This site is a patch of the target dominated by positive charge. One helix presents Arg30, Arg31, Lys33, Ser34, Glu35, Ile37, Ala38, Tyr41 and Glu42. Beside it, strands add Arg17, Leu19, Arg22, Leu24 and Leu25, and a loop carries Lys45, Lys46 and Lys47. A binder has to answer the arginines and lysines without crowding the two glutamates with more acid, and still find enough nonpolar surface to bury around Ile37, Ala38 and Tyr41.

The target is the crossover junction endodeoxyribonuclease RusA, an enzyme that cuts Holliday junctions in DNA. All structures and outcomes here are computed; none has been measured.

Target sequence: MITLVLPFPPSMNTYWRNLNGRTLLSAKGRRYKSEVIAAVYEQLKKKPKPITDNVAVKVEFYPPNNIRRDMDNYFKALFDSLTTAGVWVDDSQIKRIESDWLNDNKGMVLISICEKAA

The starting binder is a 67-residue helical miniprotein that meets the site with two helices. It is the first reference, meaning the best design so far, against which each trial is compared.

Starting binder sequence: QNHEEEDKEELRKDFLEMFNRHHEEILEEFKEYVSDGGDEEELEEFIEFFPYLMKLARRVLKRLEKQ

A model of the two together, with the target as the first chain:
Amino acid sequence: MITLVLPFPPSMNTYWRNLNGRTLLSAKGRRYKSEVIAAVYEQLKKKPKPITDNVAVKVEFYPPNNIRRDMDNYFKALFDSLTTAGVWVDDSQIKRIESDWLNDNKGMVLISICEKAA
Amino acid sequence: QNHEEEDKEELRKDFLEMFNRHHEEILEEFKEYVSDGGDEEELEEFIEFFPYLMKLARRVLKRLEKQ
Repeated sequence: MITLVLPFPPSMNTYWRNLNGRTLLSAKGRRYKSEVIAAVYEQLKKKPKPITDNVAVKVEFYPPNNIRRDMDNYFKALFDSLTTAGVWVDDSQIKRIESDWLNDNKGMVLISICEKAA
Repeated sequence: QNHEEEDKEELRKDFLEMFNRHHEEILEEFKEYVSDGGDEEELEEFIEFFPYLMKLARRVLKRLEKQ
């Protein structure tokens, strides 16, 4: 089981942008992805190998303020960034998500990742 | 222990390779913006992003030395 403390993700509405039919990272997306890569390496004890099995994740969101947010908008940036950081091969490996929303203004997300064979 | 020193060295090497790959991917996307007629606003944001990335890399490498 891997547990990571990461920055609070941007909404998927601001993580990507479209230019002439191409989907590209926004400036916020580039910054977030870079911070996730850094956090993964800062928090690991050994050289990371991507998980290849299916995974279950538990995600606890700690938003930075009490502005109204729809939880489902915040998974895609988080999972895409973890894919790039080499935590797993592809976010299609995620087969179970448990999530909570915790209003204490920390501005972070806590994610626990568990391998699920078969 | 020798295994811990080898793990730390491999972790640092892997980080540098990942970070370099991340940089190359961002530069490639930027070249596509320029080729497709991307605007000056995006260029300025990209230029400001480089000092940020260098600062981030230094932070990680410093943390890995302390482990």

## Trial 1

The edit is Asp7→Ser/Leu11→His/Phe15→Leu/Glu42→Met. In the reference, Asp7 has no steady partner, Leu11 lies against target Tyr41 and Lys46, Phe15 covers Tyr41, and Glu42 forms salt bridges with Arg17 and Arg30. The variant should bind the target about as well as the reference, which stays in place. His11 now hydrogen-bonds to Tyr41 and Leu15 still covers it, while Met42 only grazes Arg17 and Leu19. Binder Glu45 picks up a salt bridge with Arg17, which may offset the charge lost at 42.

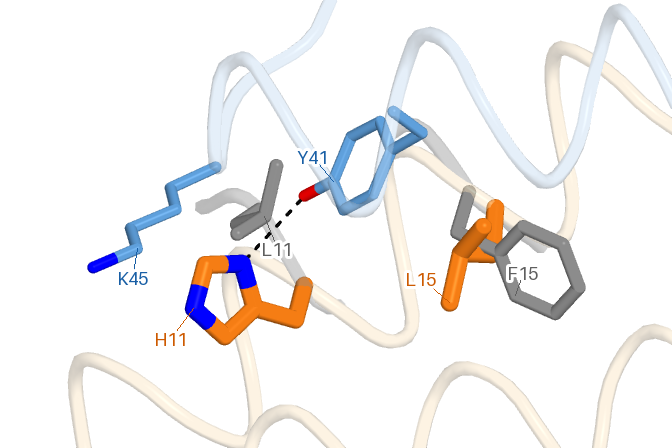
Close-up of Leu11→His and Phe15→Leu near target Tyr41 and Lys45, with old side chains gray, new ones orange and target residues blue. The close-ups each come from a single predicted structure, whose polar contacts are dashed; the description keeps to bonds found in a majority of the models.

## Trial 2

The edit is Glu32→Asp/Arg59→Met/Val60→Leu/Gln67→Arg. Glu32 pairs with target Arg22, Arg59 with Glu35 and Glu42, Val60 sits against Ala38 and Glu42, and Gln67 hydrogen-bonds to the backbone of Glu42. Now, when it comes to this combination, predicted binding gets far worse, and the reference is unchanged. The model no longer settles on a reliable placement, so no new contacts can be read. Losing the positive charge of Arg59 beside two target glutamates is a plausible contributor, but four edits came together.

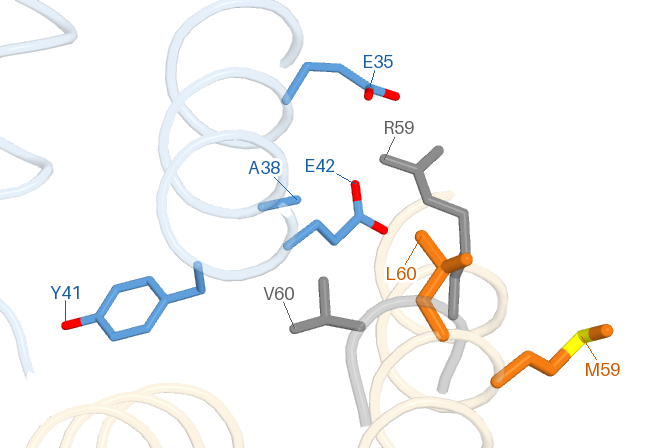
Close-up of Arg59→Met and Val60→Leu, laid onto the earlier design's pose, near target Glu35, Ala38, Tyr41 and Glu42.

## Trial 3

The edit is His22→Gln/Arg59→Lys. His22 nestles against target Lys33, Ser34 and Ile37 and hydrogen-bonds to Ser34; Arg59 pairs with Glu35 and Glu42. Our calculations indicate that the pair strongly disfavors complex formation with the target, so neither edit is kept. Gln22 has only light contact with the same three residues, and Lys59 finds no steady partner despite keeping its charge. The lost polar contacts probably matter, though the two positions cannot be separated.

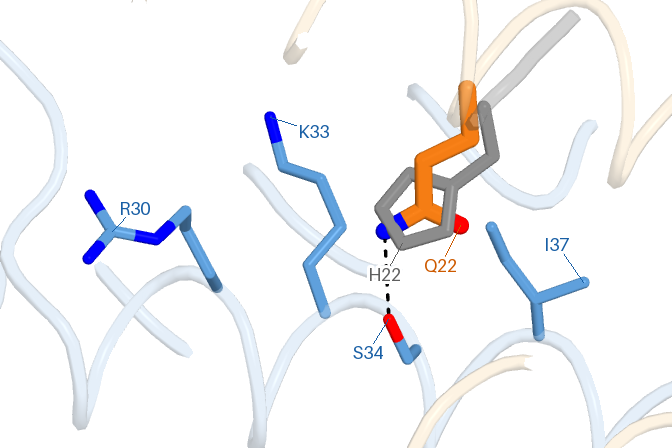
Close-up of His22→Gln near target Arg30, Lys33, Ser34 and Ile37.

## Trial 4

The edit is Met18→Ser/Arg59→Lys. Met18 covers target Tyr41 and Ala85, and Arg59 again starts with its two glutamate partners. Variant Met18→Ser/Arg59→Lys on the binder; predicted affinity is far lower than the reference's, and the reference stands. Ser18 still meets Tyr41 but not Ala85, and Lys59 just brushes Glu42. Binder Asp14 also loses Tyr41. A small polar serine likely buries less nonpolar surface than methionine, but the lysine may share the blame.

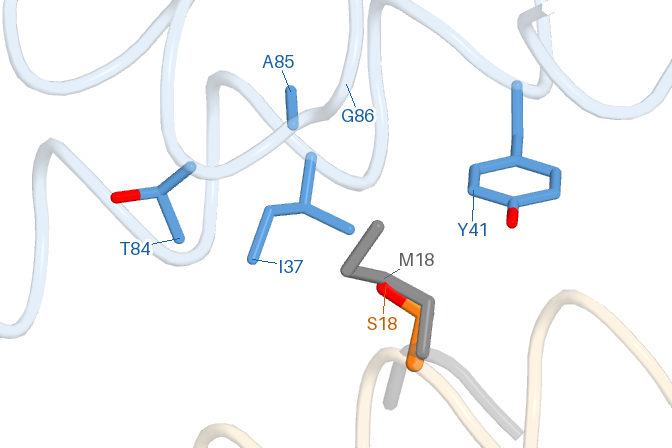
Close-up of Met18→Ser near target Ile37, Tyr41, Thr84, Ala85 and Gly86.

## Trial 5

The edit is Phe19→Met, alone. Phe19 sits on the first helix without a steady target contact. The variant should bind the target more tightly than the reference, and Met19 is carried forward. Its side chain now lightly meets target Ile37, a nonpolar match, while binder Tyr52 gives up some contact with Glu35. So small a change in contacts does not fully explain the gain.

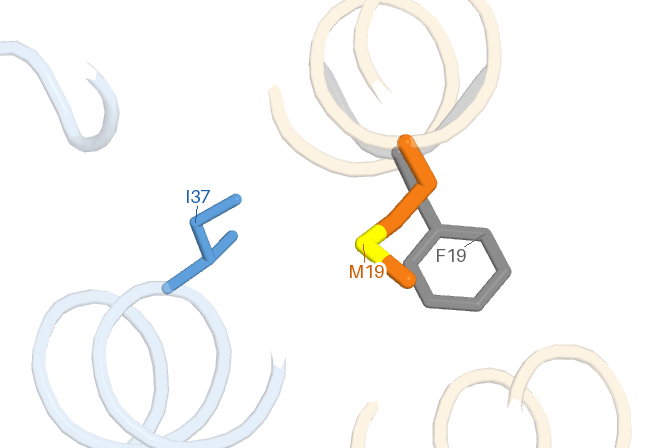
Close-up of Phe19→Met near target Ile37.

## Trial 6

The edit is Phe49→Tyr. Phe49 lies on the second helix, its ring against target Arg30 and Arg31. Now, when it comes to Phe49→Tyr, predicted binding gets worse, and Phe49 remains. Tyr49 keeps both arginine contacts and adds hydrogen bonds to Ser34 and the backbone of Arg30, yet binder Glu42 loses its salt bridge with Arg30. The added polar contacts apparently do not repay that loss.

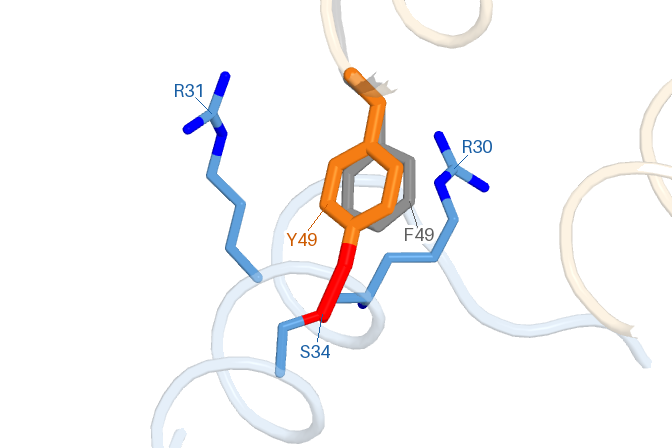
Close-up of Phe49→Tyr near target Arg30, Arg31 and Ser34.

## Trial 7

The edit is Phe15→Tyr/Ile26→Asn/Glu48→Asp/Phe49→Gly. Phe15 covers target Tyr41, Ile26 rests on Arg30, Glu48 grazes Arg31, and Phe49 spans Arg30 and Arg31. Our calculations indicate that this set strongly disfavors complex formation with the target; none of it is retained. Tyr15 reaches Ile37 as well as Tyr41, and Asn26 stays near Arg30, but Asp48 and Gly49 touch nothing steadily. Glycine has no side chain to cover the arginines, which is the clearest loss, though not an isolated one.

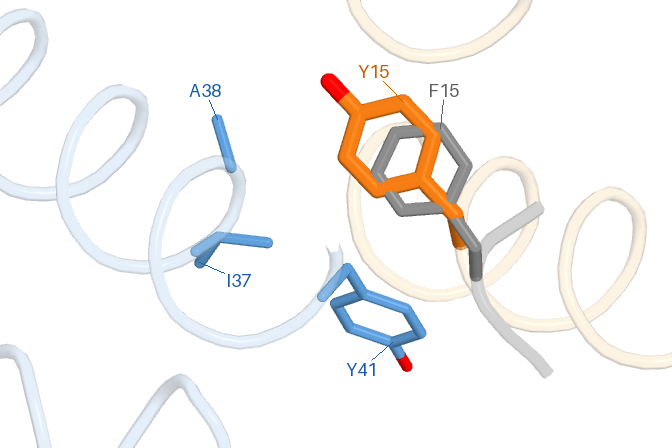
Close-up of Phe15→Tyr near target Ile37, Ala38 and Tyr41.

## Trial 8

The edit is Met18→Gln/Glu29→Asp/Glu32→Gln/Glu42→His. Met18 touches target Tyr41, Thr84 and Ala85; Glu29 lies along Leu24; Glu32 pairs with Arg22; Glu42 pairs with Arg17 and Arg30. Variant Met18→Gln/Glu29→Asp/Glu32→Gln/Glu42→His on the binder; predicted affinity roughly matches the reference's, which is kept. Gln18 holds Tyr41 and hydrogen-bonds to the backbone of Thr84, Asp29 stays on Leu24, Gln32 only skims Arg22, and His42 hydrogen-bonds to Arg17. Binder Glu45 gains salt bridges with Arg17 and Arg30, which may make up for the acids removed.

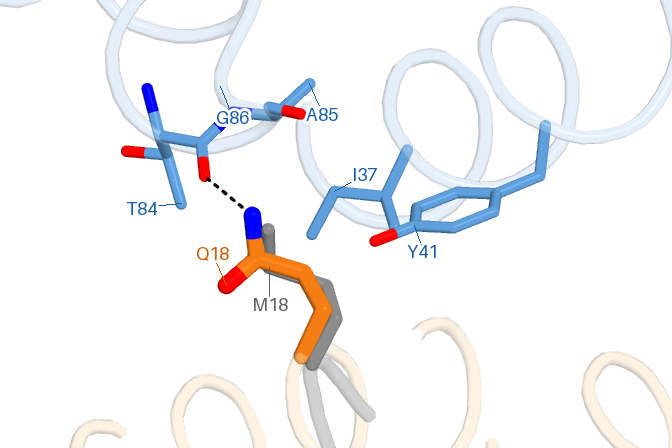
Close-up of Met18→Gln near target Ile37, Tyr41, Thr84, Ala85 and Gly86.

## Trial 9

The edit is Glu29→Asp/Tyr52→Trp. Glu29 lies along target Leu24, while Tyr52 leans on Arg31 and hydrogen-bonds to Glu35. The variant should bind the target more tightly than the reference, and both edits are carried forward. Asp29 keeps the Leu24 contact. Trp52 gives up the hydrogen bond but spreads over Arg31, Ser34 and Glu35, so its larger aromatic surface is the likelier source of the gain, though the pair was not split.

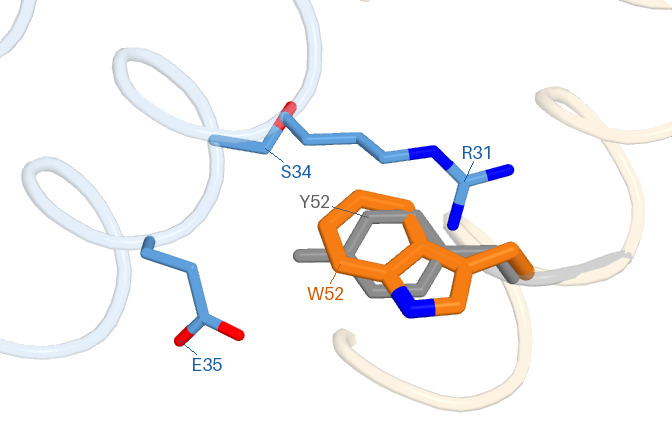
Close-up of Tyr52→Trp near target Arg31, Ser34 and Glu35.

## Trial 10

The edit is Phe49→Val/Leu64→Glu. Phe49 covers target Arg30 and Arg31; Leu64, near the end of the second helix, skims Tyr41. Now, when it comes to this pair, predicted binding gets far worse, and the reference holds. No dependable placement emerges, so the new contacts are unknown. Valine offers less surface than phenylalanine, and glutamate puts a charge where a nonpolar side chain was; either could contribute.

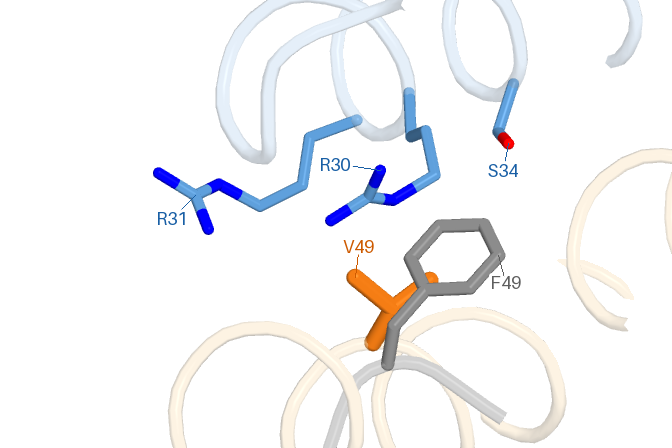
Close-up of Phe49→Val near target Arg30, Arg31 and Ser34.

## Trial 11

The edit is Glu32→Arg/Glu42→Ser/Phe46→Ile/Trp52→Phe. Glu32 pairs with target Arg22, Glu42 with Arg17 and Arg30, Phe46 covers Arg30, and Trp52 spans Arg31, Ser34 and Glu35. Our calculations indicate that the set disfavors complex formation with the target, and the reference stays. Arg32 now faces Arg22, positive against positive; Ser42 scarcely meets Arg17; Ile46 has no steady contact; and Phe52 loses Ser34. Repulsion at 32 is a reasonable suspect among several losses.

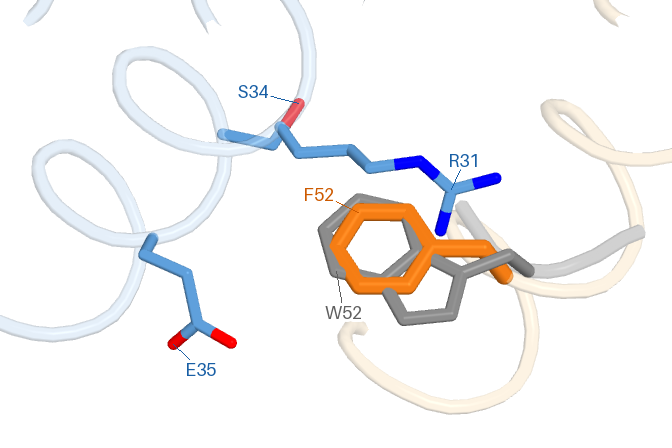
Close-up of Trp52→Phe near target Arg31, Ser34 and Glu35.

## Trial 12

The edit is Leu53→Ala/Leu64→Phe. Both leucines sit at the edge of the interface, Leu53 brushing target Ser34 and Leu64 brushing Tyr41. Variant Leu53→Ala/Leu64→Phe on the binder; predicted affinity decreases relative to the reference, so neither edit is adopted. Ala53 loses its contact and Phe64 gains nothing over leucine, while binder Phe15 and Met19 actually pick up Ile37. These contacts do not explain the drop.

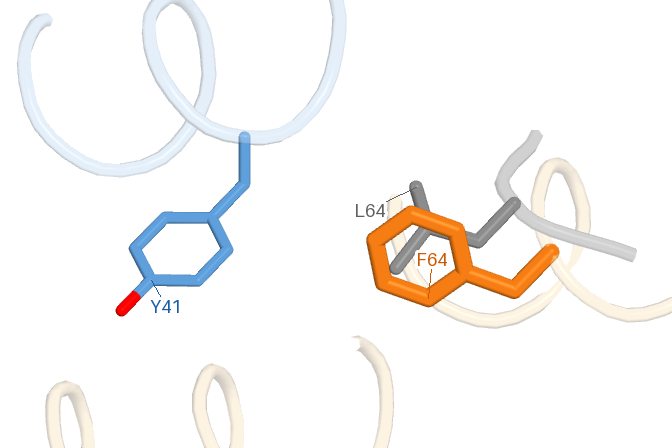
Close-up of Leu64→Phe near target Tyr41.

## Trial 13

The edit is Phe46→His/Phe49→Thr. Phe46 covers target Arg30, and Phe49 covers Arg30 and Arg31. The variant should bind the target less tightly than the reference, which remains. His46 stays on Arg30 and adds a hydrogen bond, but Thr49 has only a faint contact there and none with Arg31. Binder Glu42 also loses its salt bridge with Arg30. Less aromatic cover over the arginines is the probable cause, with the two positions unresolved.

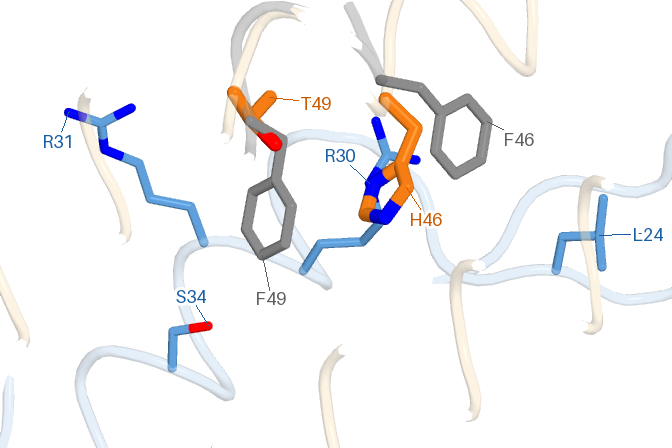
Close-up of Phe46→His and Phe49→Thr near target Leu24, Arg30, Arg31 and Ser34.

## Trial 14

The edit is Glu32→Gln/Asp36→Glu/Leu56→Phe/Leu64→Ile. Glu32 pairs with target Arg22, Asp36 grazes Asn20, Leu56 rests on Ser34 and Ala38, and Leu64 skims Tyr41. Now, when it comes to this combination, predicted binding gets better, and all four edits are carried forward. Gln32 stays against Arg22 without the salt bridge, while Glu36 takes one up and hydrogen-bonds to Asn20. Phe56 adds Glu35 to its contacts, and Ile64 shifts to a faint touch on Glu42. The longer acid and larger ring both look helpful, but neither is isolated.

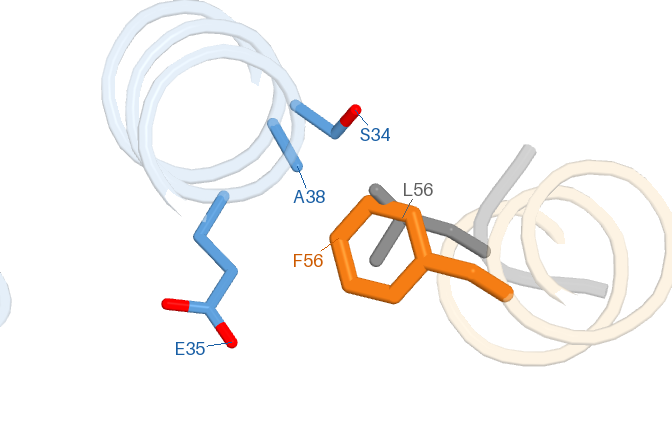
Close-up of Leu56→Phe near target Ser34, Glu35 and Ala38.

## Trial 15

The edit is Phe56→Tyr. Phe56 lies against target Ser34, Glu35 and Ala38. Our calculations indicate that Phe56→Tyr is close to neutral toward complex formation with the target, and Phe56 stays. Tyr56 keeps Glu35 and Ala38 but leaves Ser34. The ring is retained, which probably accounts for the small effect.

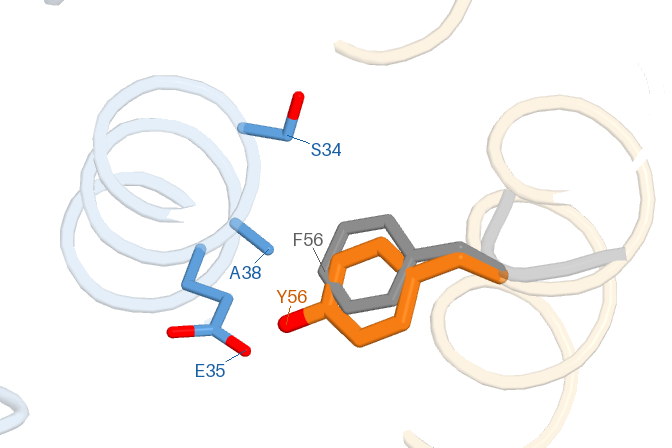
Close-up of Phe56→Tyr near target Ser34, Glu35 and Ala38.

## Trial 16

The edit is Ile26→Tyr/Arg63→Ser. Ile26 rests on target Arg30, and Arg63 pairs with Glu42. Variant Ile26→Tyr/Arg63→Ser on the binder; predicted affinity falls far below the reference's, and the reference is unchanged. Tyr26 still meets Arg30, and Ser63 touches Glu42 but cannot form a salt bridge. Binder Phe15 and Met19 also lose Ala38 and Ile37. The missing charge pair may contribute; the bulkier residue at 26 cannot be ruled out.

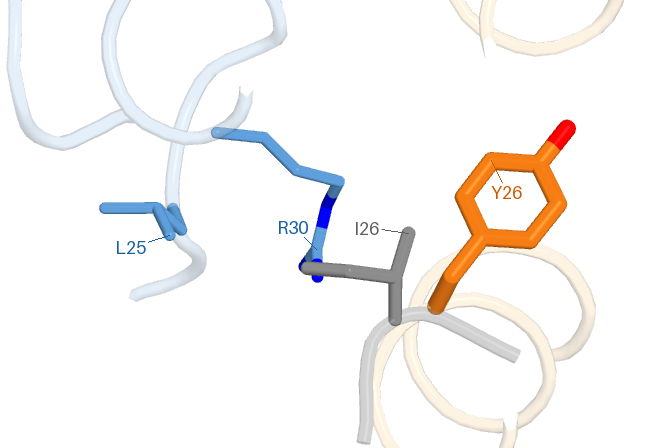
Close-up of Ile26→Tyr near target Leu25 and Arg30.

## Trial 17

The edit is Leu53→His. Leu53 only skims target Ser34. The variant should bind the target about as well as the reference, so Leu53 is kept. His53 hydrogen-bonds to Ser34, and binder Asp14 regains Tyr41, but Met18 loses Thr84. Gains and losses seem to balance at this peripheral position.

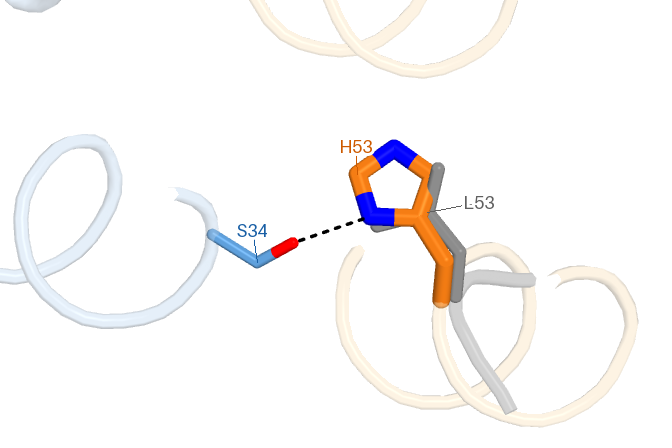
Close-up of Leu53→His near target Ser34.

## Trial 18

The edit is Glu42→Val. Glu42 forms a salt bridge with target Arg17. Now, when it comes to Glu42→Val, predicted binding stays roughly where it was, and the reference keeps its glutamate. Val42 gives up the charge pair but lies against Arg17 and Leu19. Nonpolar contact with Leu19 may compensate.

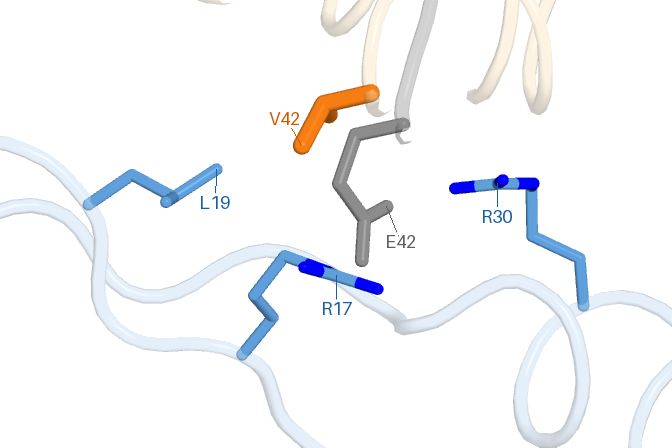
Close-up of Glu42→Val near target Arg17, Leu19 and Arg30.

## Trial 19

The edit is Val60→Ile. Val60 sits against target Ala38 and Glu42. Our calculations indicate that Val60→Ile is nearly neutral toward complex formation with the target, and Val60 stays. Ile60 touches the same two residues, so the slightly larger side chain appears to bring nothing new.

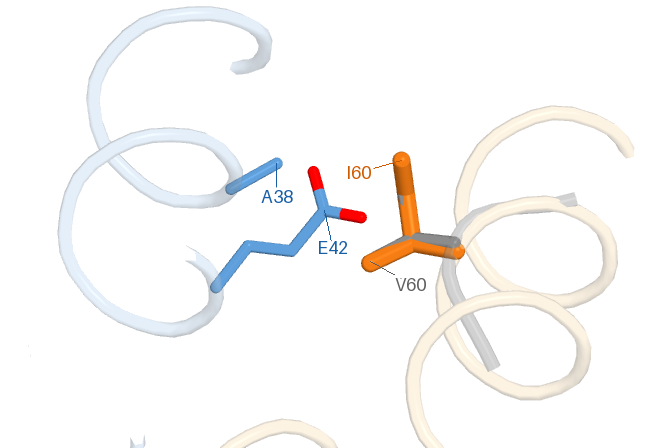
Close-up of Val60→Ile near target Ala38 and Glu42.

## The design that stands

The best design overall is the reference set in Trial 14. It carries Phe19→Met, Glu29→Asp, Tyr52→Trp, Glu32→Gln, Asp36→Glu, Leu56→Phe and Leu64→Ile, and is predicted to bind far more tightly than the starting binder.

Final binder sequence: QNHEEEDKEELRKDFLEMMNRHHEEILEDFKQYVSEGGDEEELEEFIEFFPWLMKFARRVLKRIEKQ

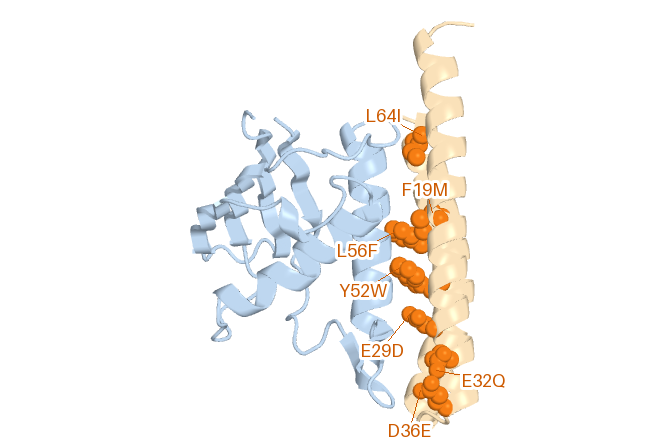
The whole final complex, with the target pale blue, the binder pale orange and the side chains that differ from the start shown as orange spheres.

## What this target wants from a binder

The predictions favor aromatic cover over target Arg30 and Arg31. Binder position 49 is the firmest case: tyrosine alone weakens predicted binding, and glycine, valine and threonine all appear in losing combinations. Phenylalanine at 46 and tryptophan at 52 fit the same picture, though neither was tested alone. At 56 a ring against Ser34, Glu35 and Ala38 looks useful, with phenylalanine and tyrosine nearly equal.

Around Ile37 and Tyr41, nonpolar side chains at 15, 18 and 19 suit the surface. Only methionine at 19 is a gain shown in isolation; leucine at 15 and glutamine at 18 are tolerated within mixed sets.

Acid belongs opposite the arginines, but not every salt bridge is essential. Glutamate at 36 reaches Asn20 and Arg22 and arrived with a winning set, which also left 32 uncharged. Arginine at 32, facing Arg22, is best avoided. At 42, valine does as well as glutamate.

Near Glu35 and Glu42, the predictions favor keeping arginine at 59 and 63. Every set that replaced either did far worse, even with lysine at 59, but always alongside other edits, and Arg59 makes no steady contact in the final model. Histidine at 22 and isoleucine at 26 deserve the same caution. Positions 53 and 60 offer little in the single changes tried, so new effort is better spent elsewhere.